The target is a DUF1905 domain-containing protein from Microbacterium.

Target sequence: MADPRLEVYRRDQVYPVRMIIEFDGDVFRWDAREDSAWFFTAVPPELSEEIREIPRPYRGFGSVRVRAQIGGSEWSTSIFPGSSGSYVLPLKKKVRDAESLVEGGPVSVRLEVLDG

Starting antibody Fv, numbered sequentially along each chain: VH: DVQLQESGPSLVKPSQTLSLTCSVTGDEEAKLGASWIRKFPGNRLEYMGYVFLDGDKKYNPSLKSRISITRDTSKNQYYLDLNSVTTEDTATYYCANEEYEYWGQGTLVTVSA VL: DIVLTQSPATLSVTPGNSVSLSCRASQSINNFLHWYQQKSHESPRLLIKAASTLESGIPSRFSGSGSGTDFTLSINSVETEDFGMYFCQQLNKFPPTFGGGTKLEIK

A model of the two together, with the target as the first chain:
Amino acid sequence: MADPRLEVYRRDQVYPVRMIIEFDGDVFRWDAREDSAWFFTAVPPELSEEIREIPRPYRGFGSVRVRAQIGGSEWSTSIFPGSSGSYVLPLKKKVRDAESLVEGGPVSVRLEVLDG
Amino acid sequence: DVQLQESGPSLVKPSQTLSLTCSVTGDEEAKLGASWIRKFPGNRLEYMGYVFLDGDKKYNPSLKSRISITRDTSKNQYYLDLNSVTTEDTATYYCANEEYEYWGQGTLVTVSA
Amino acid sequence: DIVLTQSPATLSVTPGNSVSLSCRASQSINNFLHWYQQKSHESPRLLIKAASTLESGIPSRFSGSGSGTDFTLSINSVETEDFGMYFCQQLNKFPPTFGGGTKLEIK
Repeated sequence: MADPRLEVYRRDQVYPVRMIIEFDGDVFRWDAREDSAWFFTAVPPELSEEIREIPRPYRGFGSVRVRAQIGGSEWSTSIFPGSSGSYVLPLKKKVRDAESLVEGGPVSVRLEVLDG
Repeated sequence: DVQLQESGPSLVKPSQTLSLTCSVTGDEEAKLGASWIRKFPGNRLEYMGYVFLDGDKKYNPSLKSRISITRDTSKNQYYLDLNSVTTEDTATYYCANEEYEYWGQGTLVTVSA
Repeated sequence: DIVLTQSPATLSVTPGNSVSLSCRASQSINNFLHWYQQKSHESPRLLIKAASTLESGIPSRFSGSGSGTDFTLSINSVETEDFGMYFCQQLNKFPPTFGGGTKLEIK
């Protein structure tokens, strides 16, 4: 895939915005029902608003493609607009195991917003 | 690995509510939500709407007063209710995942007296 | 809603020859266009994402090109299993809309 680090023509283009955010969050399980194994961390509200303000096409369930990094794990995935107004990052089992993430515990996240 | 399957009645009378279920098995990421799409006779496709697993949802404005999409995350099932149907709602109904990589086999629903 | 116009409505081709299918959008959709194949009594099958990205498992004889309003699906050396309907779908603006389809049939 092409690297979107492109020359910018100020007069006639919306500038591509390469956004990198870092934040600390908590690991939480989204589970109103006991058998769910969905774990997330939320992008802080202020950073979520900044991501939302970047003009971008609608995709899927309104998701935003990101390159995520937690500790030594780095992968491409999506963050999703939750009903609470903050984007959520799914934390898959492989990453949780590799980085010793536990429900209720802390997580430090770096996201590069890709949106291509 | 990932499978989606639609189920529900194949015949619905006009003015009734069409109710369908999408059941999802396989990879966890395929279970984050579902979209509903229908294909009319004559091969016209229409996106109906989606629900994300936390209840966030969005509907095609053409259907907004008649459509409801809900989910039961413990069962990995997503539900379509379409109220006040007419013969013009006769179509094959599909569910699909977020990126449209996986579709159910579709279920034909005929609306007829 | 963004309207997608596919042409031709029907395209007859002898196996072994190459074809191009057109999809035109009523306004710019950048590169947010998917291509699908649908055979009789089957579900749509995603071929191409984002105008040009070939989906895993799709034969390399399929390719996509274009951006903005004009998009093309190309099939090099059509095979007998390629006959069926082809749809484009835009994902630039909700609701995602589909083209009316092109039927690819044996000449």

All structures and effects on binding described here are computed rather than measured, and may be mistaken.

## Trial 1

Heavy-chain K31E, in CDR-H1, is expected to leave affinity about the same. The lysine only grazes target W38, whereas the glutamate forms a salt bridge with target R33. Heavy-chain L32 gains contact with target P90, but heavy-chain E98 loses its hydrogen bond to the backbone of target F61, so gains and losses may cancel. The starting sequence remains the best design so far.

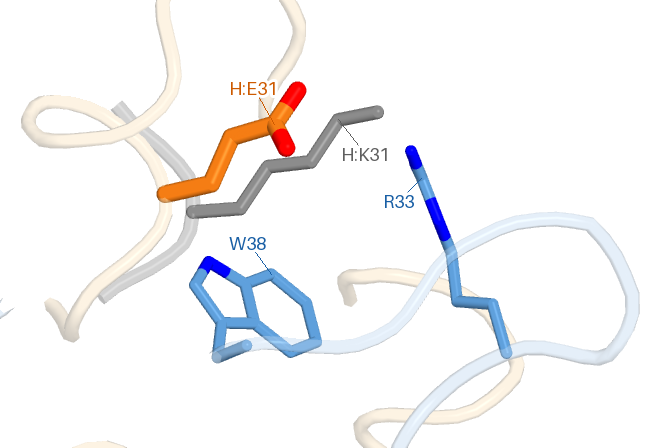
Heavy-chain K31E near target R33 and W38, with the old side chain in gray, the new one in orange and target residues in blue. The close-ups each come from a single predicted structure, whose polar contacts are dashed; only those that persist from model to model count as bonds in the text.

## Trial 2

Light-chain T53V, in CDR-L2, is expected to make little difference to affinity. Neither residue keeps contact with the target, and trading a hydroxyl for a methyl hardly alters the side chain's size. The threonine stays.

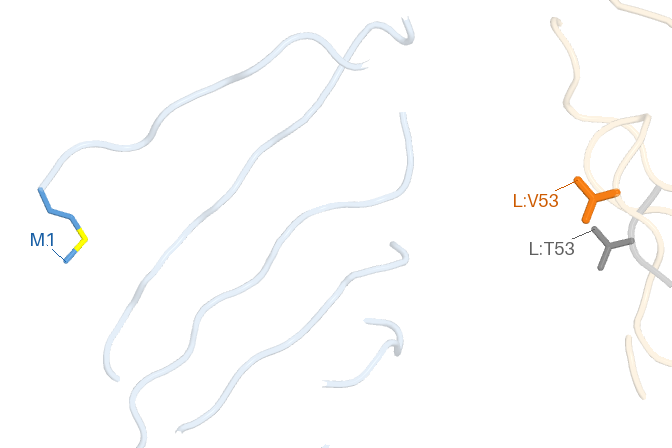
Light-chain T53V, shown with target M1.

## Trial 3

Together, heavy-chain E28Y and Y50T are expected to reduce affinity sharply, and neither is kept. E28, in CDR-H1, rests against target W38. Y50, in CDR-H2, lies against target F61 and hydrogen-bonds to its backbone and to target Y58. The variant cannot be placed reliably on the target. Threonine is probably too short to replace the tyrosine, though the new ring at position 28 could also interfere.

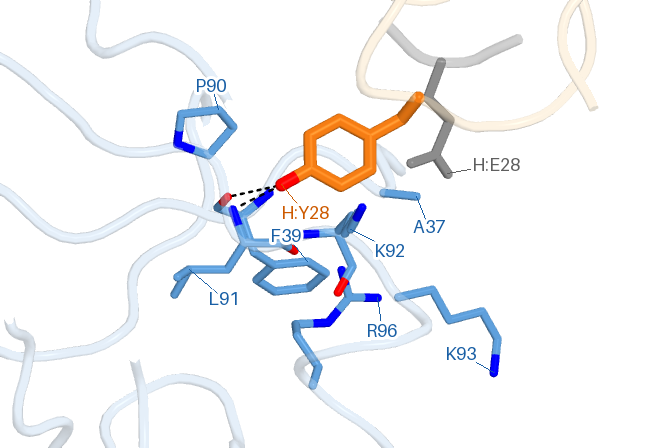
Heavy-chain E28Y, with target A37, F39, P90, L91, K92, K93 and R96.

## Trial 4

Heavy-chain F52I with light-chain N31S is also expected to reduce affinity greatly. F52, in CDR-H2, covers target F80 and V88, a hydrophobic patch on the strands, while N31, in CDR-L1, makes no lasting contact. No dependable binding arrangement emerges. Losing the flat ring is the likelier cause, although the two effects are not separated. Both mutations are dropped.

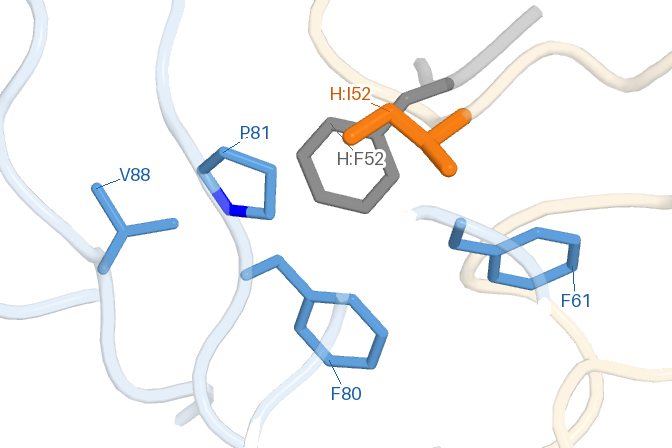
Heavy-chain F52I among target F61, F80, P81 and V88.

## Trial 5

With heavy-chain E98N and light-chain N92R, affinity is expected to stay much as it is. In CDR-H3, asparagine preserves the glutamate's contact with target F61 and its hydrogen bonds to the F61 backbone and target S63. It gives up contact with target F80, and meets target G60 through a backbone hydrogen bond instead of packing. In CDR-L3, arginine only skims target Y58, as the original asparagine does. The pair is not adopted.

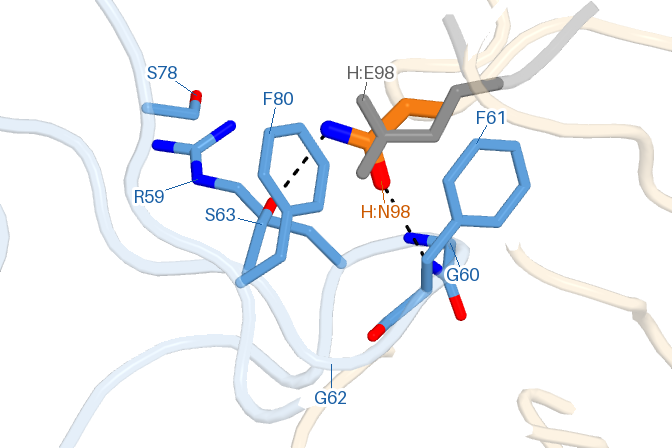
Heavy-chain E98N beside target R59 to S63, S78 and F80.

## Trial 6

Light-chain T53W is expected to reduce affinity substantially and is discarded. The threonine has no lasting target contact to lose, yet the variant has no trustworthy placement. Since valine is tolerated here, bulk may be the problem, but the contacts do not explain the result.

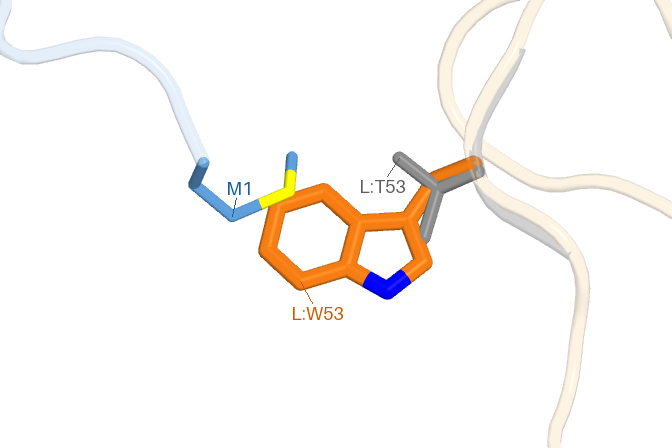
Light-chain T53W laid onto the earlier design's pose, with target M1.

## Trial 7

Combining heavy-chain L53F and light-chain N92Y is expected to reduce affinity severely. L53, in CDR-H2, nestles among target W30, W38 and F40, while N92 sits at the edge of target Y58. The variant's position on the target is uncertain. A phenyl ring may crowd that aromatic cluster, but the tyrosine could share the blame. Neither is retained.

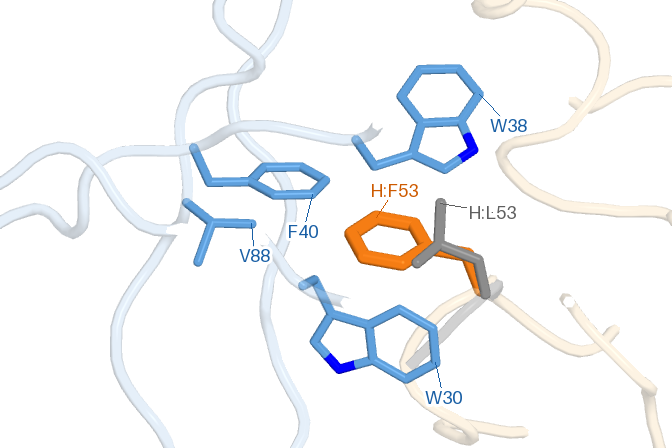
Heavy-chain L53F laid onto the earlier design's pose, with target W30, W38, F40 and V88.

## Trial 8

On its own, heavy-chain F52W is expected to reduce affinity greatly. The phenylalanine's fit against target F80 and V88 gives way to a complex that cannot be modelled with confidence. Alongside the isoleucine result, this suggests a site selective for shape, where being hydrophobic or aromatic is not enough. F52 stays.

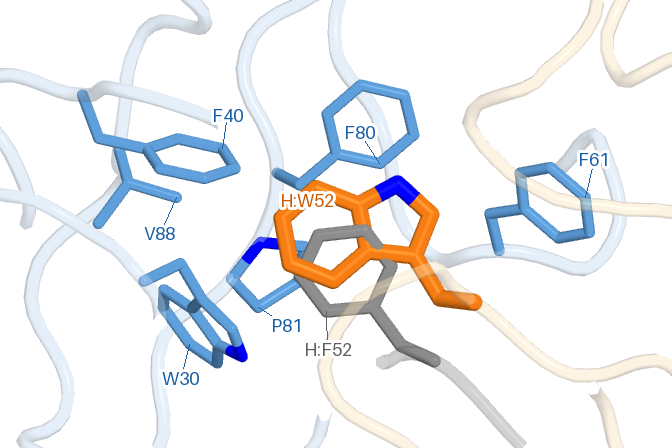
Heavy-chain F52W, with target W30, F40, F61, F80, P81 and V88.

## Trial 9

Heavy-chain E98N, now paired with light-chain N92W, is expected to enhance affinity. N98 makes the same hydrogen bonds as in trial 5 and this time also touches target F80, while heavy-chain E99 gains a hydrogen bond to target S78. W92 reaches target P55, and proline rings make good partners for aromatic faces. Only position 92 differs from trial 5, which points to the tryptophan, though it may need N98 alongside it. Both mutations enter the best design so far.

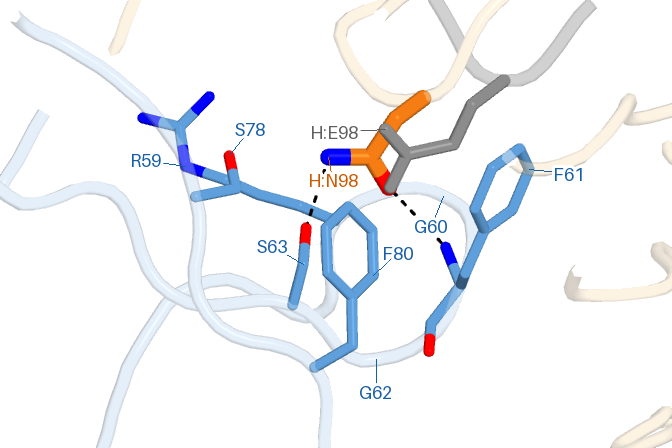
Heavy-chain E98N, with target R59 to S63, S78 and F80.

## Trial 10

Light-chain L91I, in CDR-L3, is expected to enhance affinity further and is carried forward. Isoleucine keeps the contact with target P57 and the backbone hydrogen bond with target Y58, but its side chain trades Y58 for target R59. Neighboring light-chain W92 gains contact with P57, while heavy-chain E99 loses its bond to target S78. Branching closer to the backbone may seat CDR-L3 more snugly along this target loop.

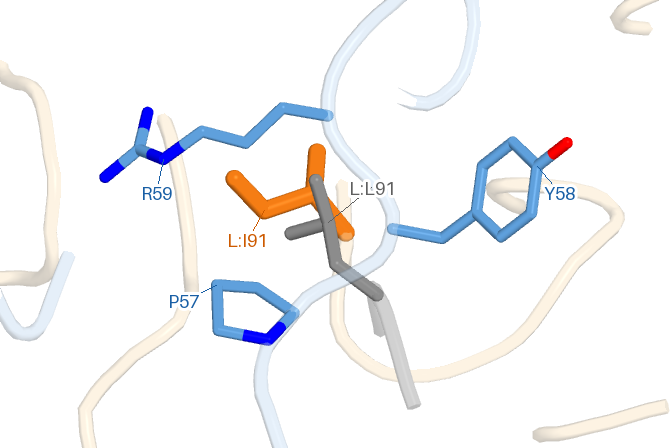
Light-chain L91I against target P57, Y58 and R59.

## Trial 11

Heavy-chain L32H plus light-chain I91D is expected to reduce affinity steeply. L32, in CDR-H1, sits against target W38, F40 and F80, and I91 against target P57 and R59. No credible complex is found for the variant. Both mutations put polar groups into nonpolar packing, a likely cost that the nearby arginine evidently does not offset. Both are set aside.

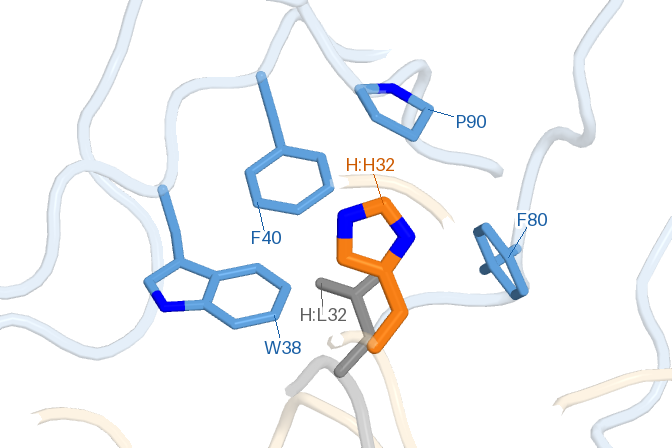
Heavy-chain L32H among target W38, F40, F80 and P90.

## Trial 12

Heavy-chain G33D and Y50N together are expected to reduce affinity greatly and are not kept. N50 loses the tyrosine's hydrogen bonds and only brushes target F61. Position 33, in CDR-H1, swaps a faint contact with F61 for one with target F80. The antibody shifts: heavy-chain F52 leaves F80, and heavy-chain D54 loses its bonding to target S83. New contacts from heavy-chain E29, L53 and Y100, with target T77, F80 and F61 respectively, apparently do not compensate. Either the missing ring or the charge placed near aromatics could drive the shift.

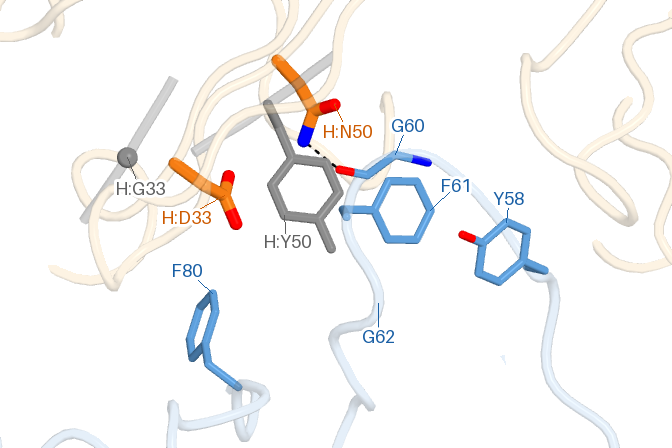
Heavy-chain Y50N and G33D, with target Y58, G60, F61, G62 and F80.

## Trial 13

Introducing heavy-chain K58E and Y100P is expected to reduce affinity drastically. K58, in CDR-H2, lies along target Y58, while Y100, in CDR-H3, just reaches target G60. The variant has no convincing placement. Glutamate is shorter and oppositely charged, a poorer partner for an aromatic face, and proline may distort CDR-H3. Either could be responsible, and both are dropped.

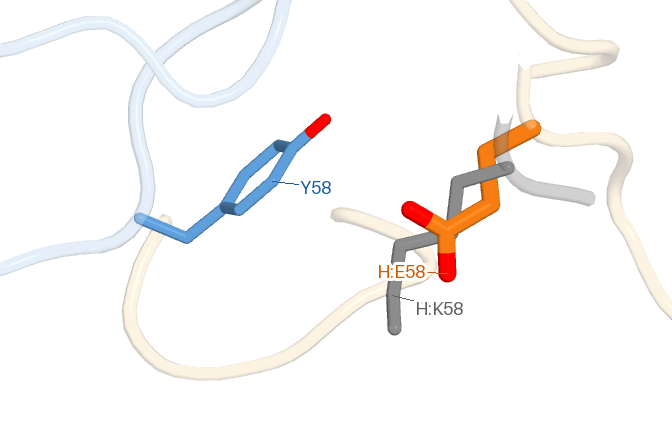
Heavy-chain K58E beside target Y58.

## Trial 14

Heavy-chain N98T with light-chain F32D is expected to reduce affinity by a wide margin, so neither is adopted. N98 hydrogen-bonds to target S63 and the backbone of target F61, and F32, in CDR-L1, leans on target P57. The resulting complex is too uncertain to read. Threonine may fall short of partners that both glutamate and asparagine reach, and aspartate offers the proline no ring.

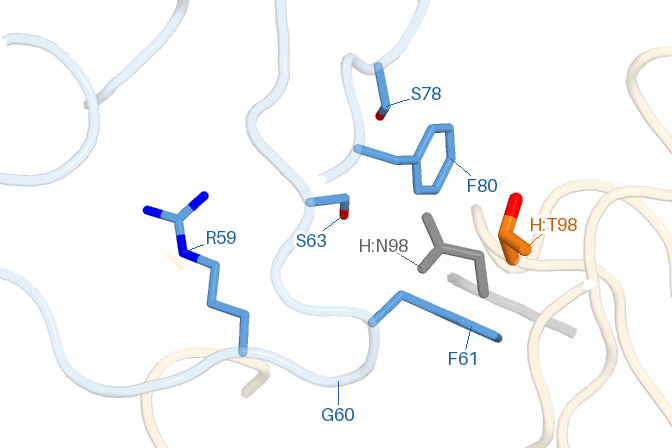
Heavy-chain N98T, with target R59, G60, F61, S63, S78 and F80.

## Trial 15

The pairing of heavy-chain Y50M and light-chain F32Y is expected to reduce affinity heavily and is discarded. Again, no reliable arrangement emerges. Methionine has neither the ring nor the hydroxyl that Y50 presents to target Y58 and F61. F32Y only adds a hydroxyl to the ring beside target P57, so position 50 is the stronger suspect, although it is never changed alone.

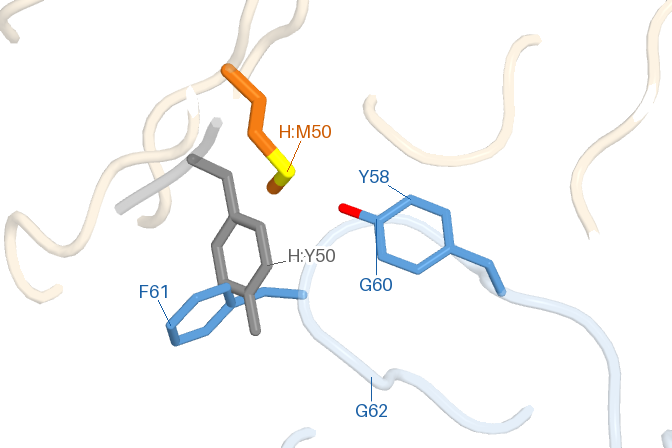
Heavy-chain Y50M near target Y58, G60, F61 and G62.

## Trial 16

Heavy-chain L53I and K57T, both in CDR-H2, are expected to enhance affinity. Leucine's packing against target W30, W38 and F40 is replaced by a hydrogen bond from the I53 backbone to W30, and heavy-chain Y50 gains contact with target G60. Neither residue at position 57 stays in touch with the target. The loop may settle more favorably, but the contacts do not show which mutation matters. Both join the best design so far.

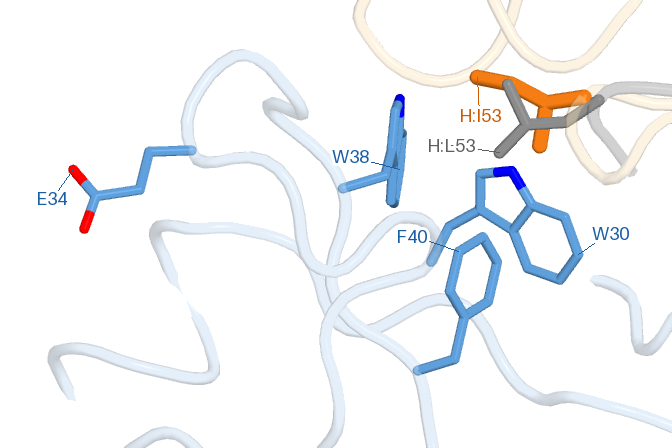
Heavy-chain L53I, with target W30, E34, W38 and F40.

## Trial 17

Heavy-chain K58M is expected to reduce affinity. Methionine makes only glancing contact with target Y58, where lysine lies against it. Heavy-chain D56 also loses contact with target S83, and light-chain I91 with target R59. A long, positively charged side chain seems to suit the tyrosine ring, consistent with the glutamate result in trial 13. K58 stays.

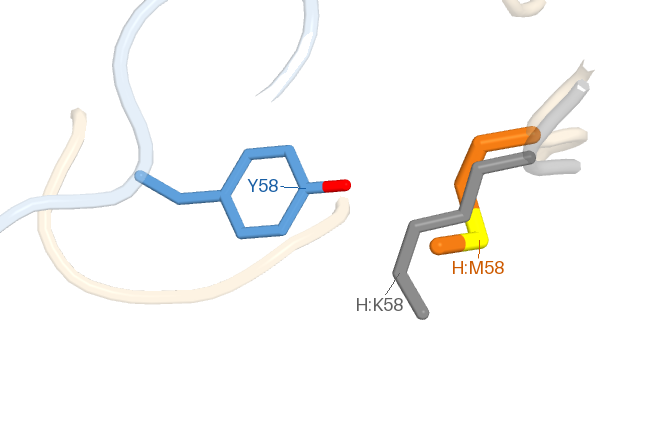
Heavy-chain K58M next to target Y58.

## The overall best design

The best design comes from trial 16 and carries heavy-chain L53I, K57T and E98N with light-chain L91I and N92W. Its interface is modelled with confidence, and the mutations together are expected to enhance affinity greatly over the start.

Its sequence is: VH: DVQLQESGPSLVKPSQTLSLTCSVTGDEEAKLGASWIRKFPGNRLEYMGYVFIDGDTKYNPSLKSRISITRDTSKNQYYLDLNSVTTEDTATYYCANNEYEYWGQGTLVTVSA VL: DIVLTQSPATLSVTPGNSVSLSCRASQSINNFLHWYQQKSHESPRLLIKAASTLESGIPSRFSGSGSGTDFTLSINSVETEDFGMYFCQQIWKFPPTFGGGTKLEIK

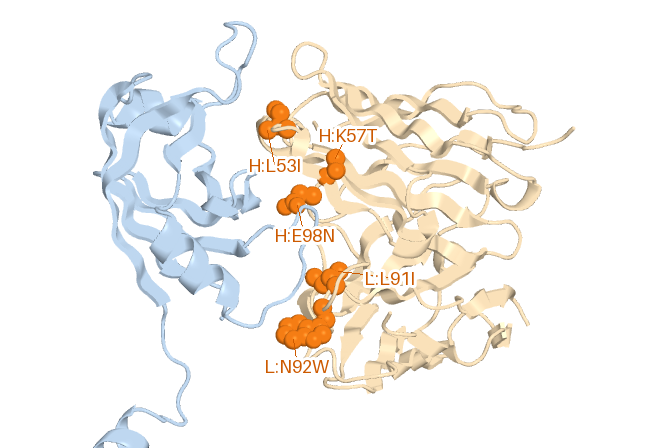
The whole final complex, with the target in pale blue, the binder in pale orange and side chains that differ from the start as orange spheres.

## What this target wants

The predictions favor a binder that holds both the target's P55 to S63 loop and the hydrophobic surface around target W38, F40, F80 and V88.

Along the loop, they favor light-chain W92 and F32 as rings against the prolines, branched nonpolar I91 beside them, and F94 against target Y58. The heavy-chain partners are Y50 for both packing and hydrogen bonding, positively charged K58 against target Y58, and E99 for a salt bridge with target R59. Heavy-chain position 98 suits a polar side chain, asparagine or glutamate, that reaches target S63 and the F61 backbone.

On the hydrophobic surface, they favor phenylalanine at heavy-chain 52 and aliphatic side chains at heavy-chain 32 and 53, the latter as isoleucine paired with T57. Heavy-chain E28 and E29 flank target W38, and D54 bonds to the backbone of target S83.

The predictions argue most directly against tryptophan at heavy-chain 52 or light-chain 53, and methionine at heavy-chain 58. On the less certain evidence of paired mutations, they also disfavor replacing heavy-chain Y50, enlarging heavy-chain 53, putting proline at heavy-chain 100, and placing polar or charged groups at the nonpolar contacts.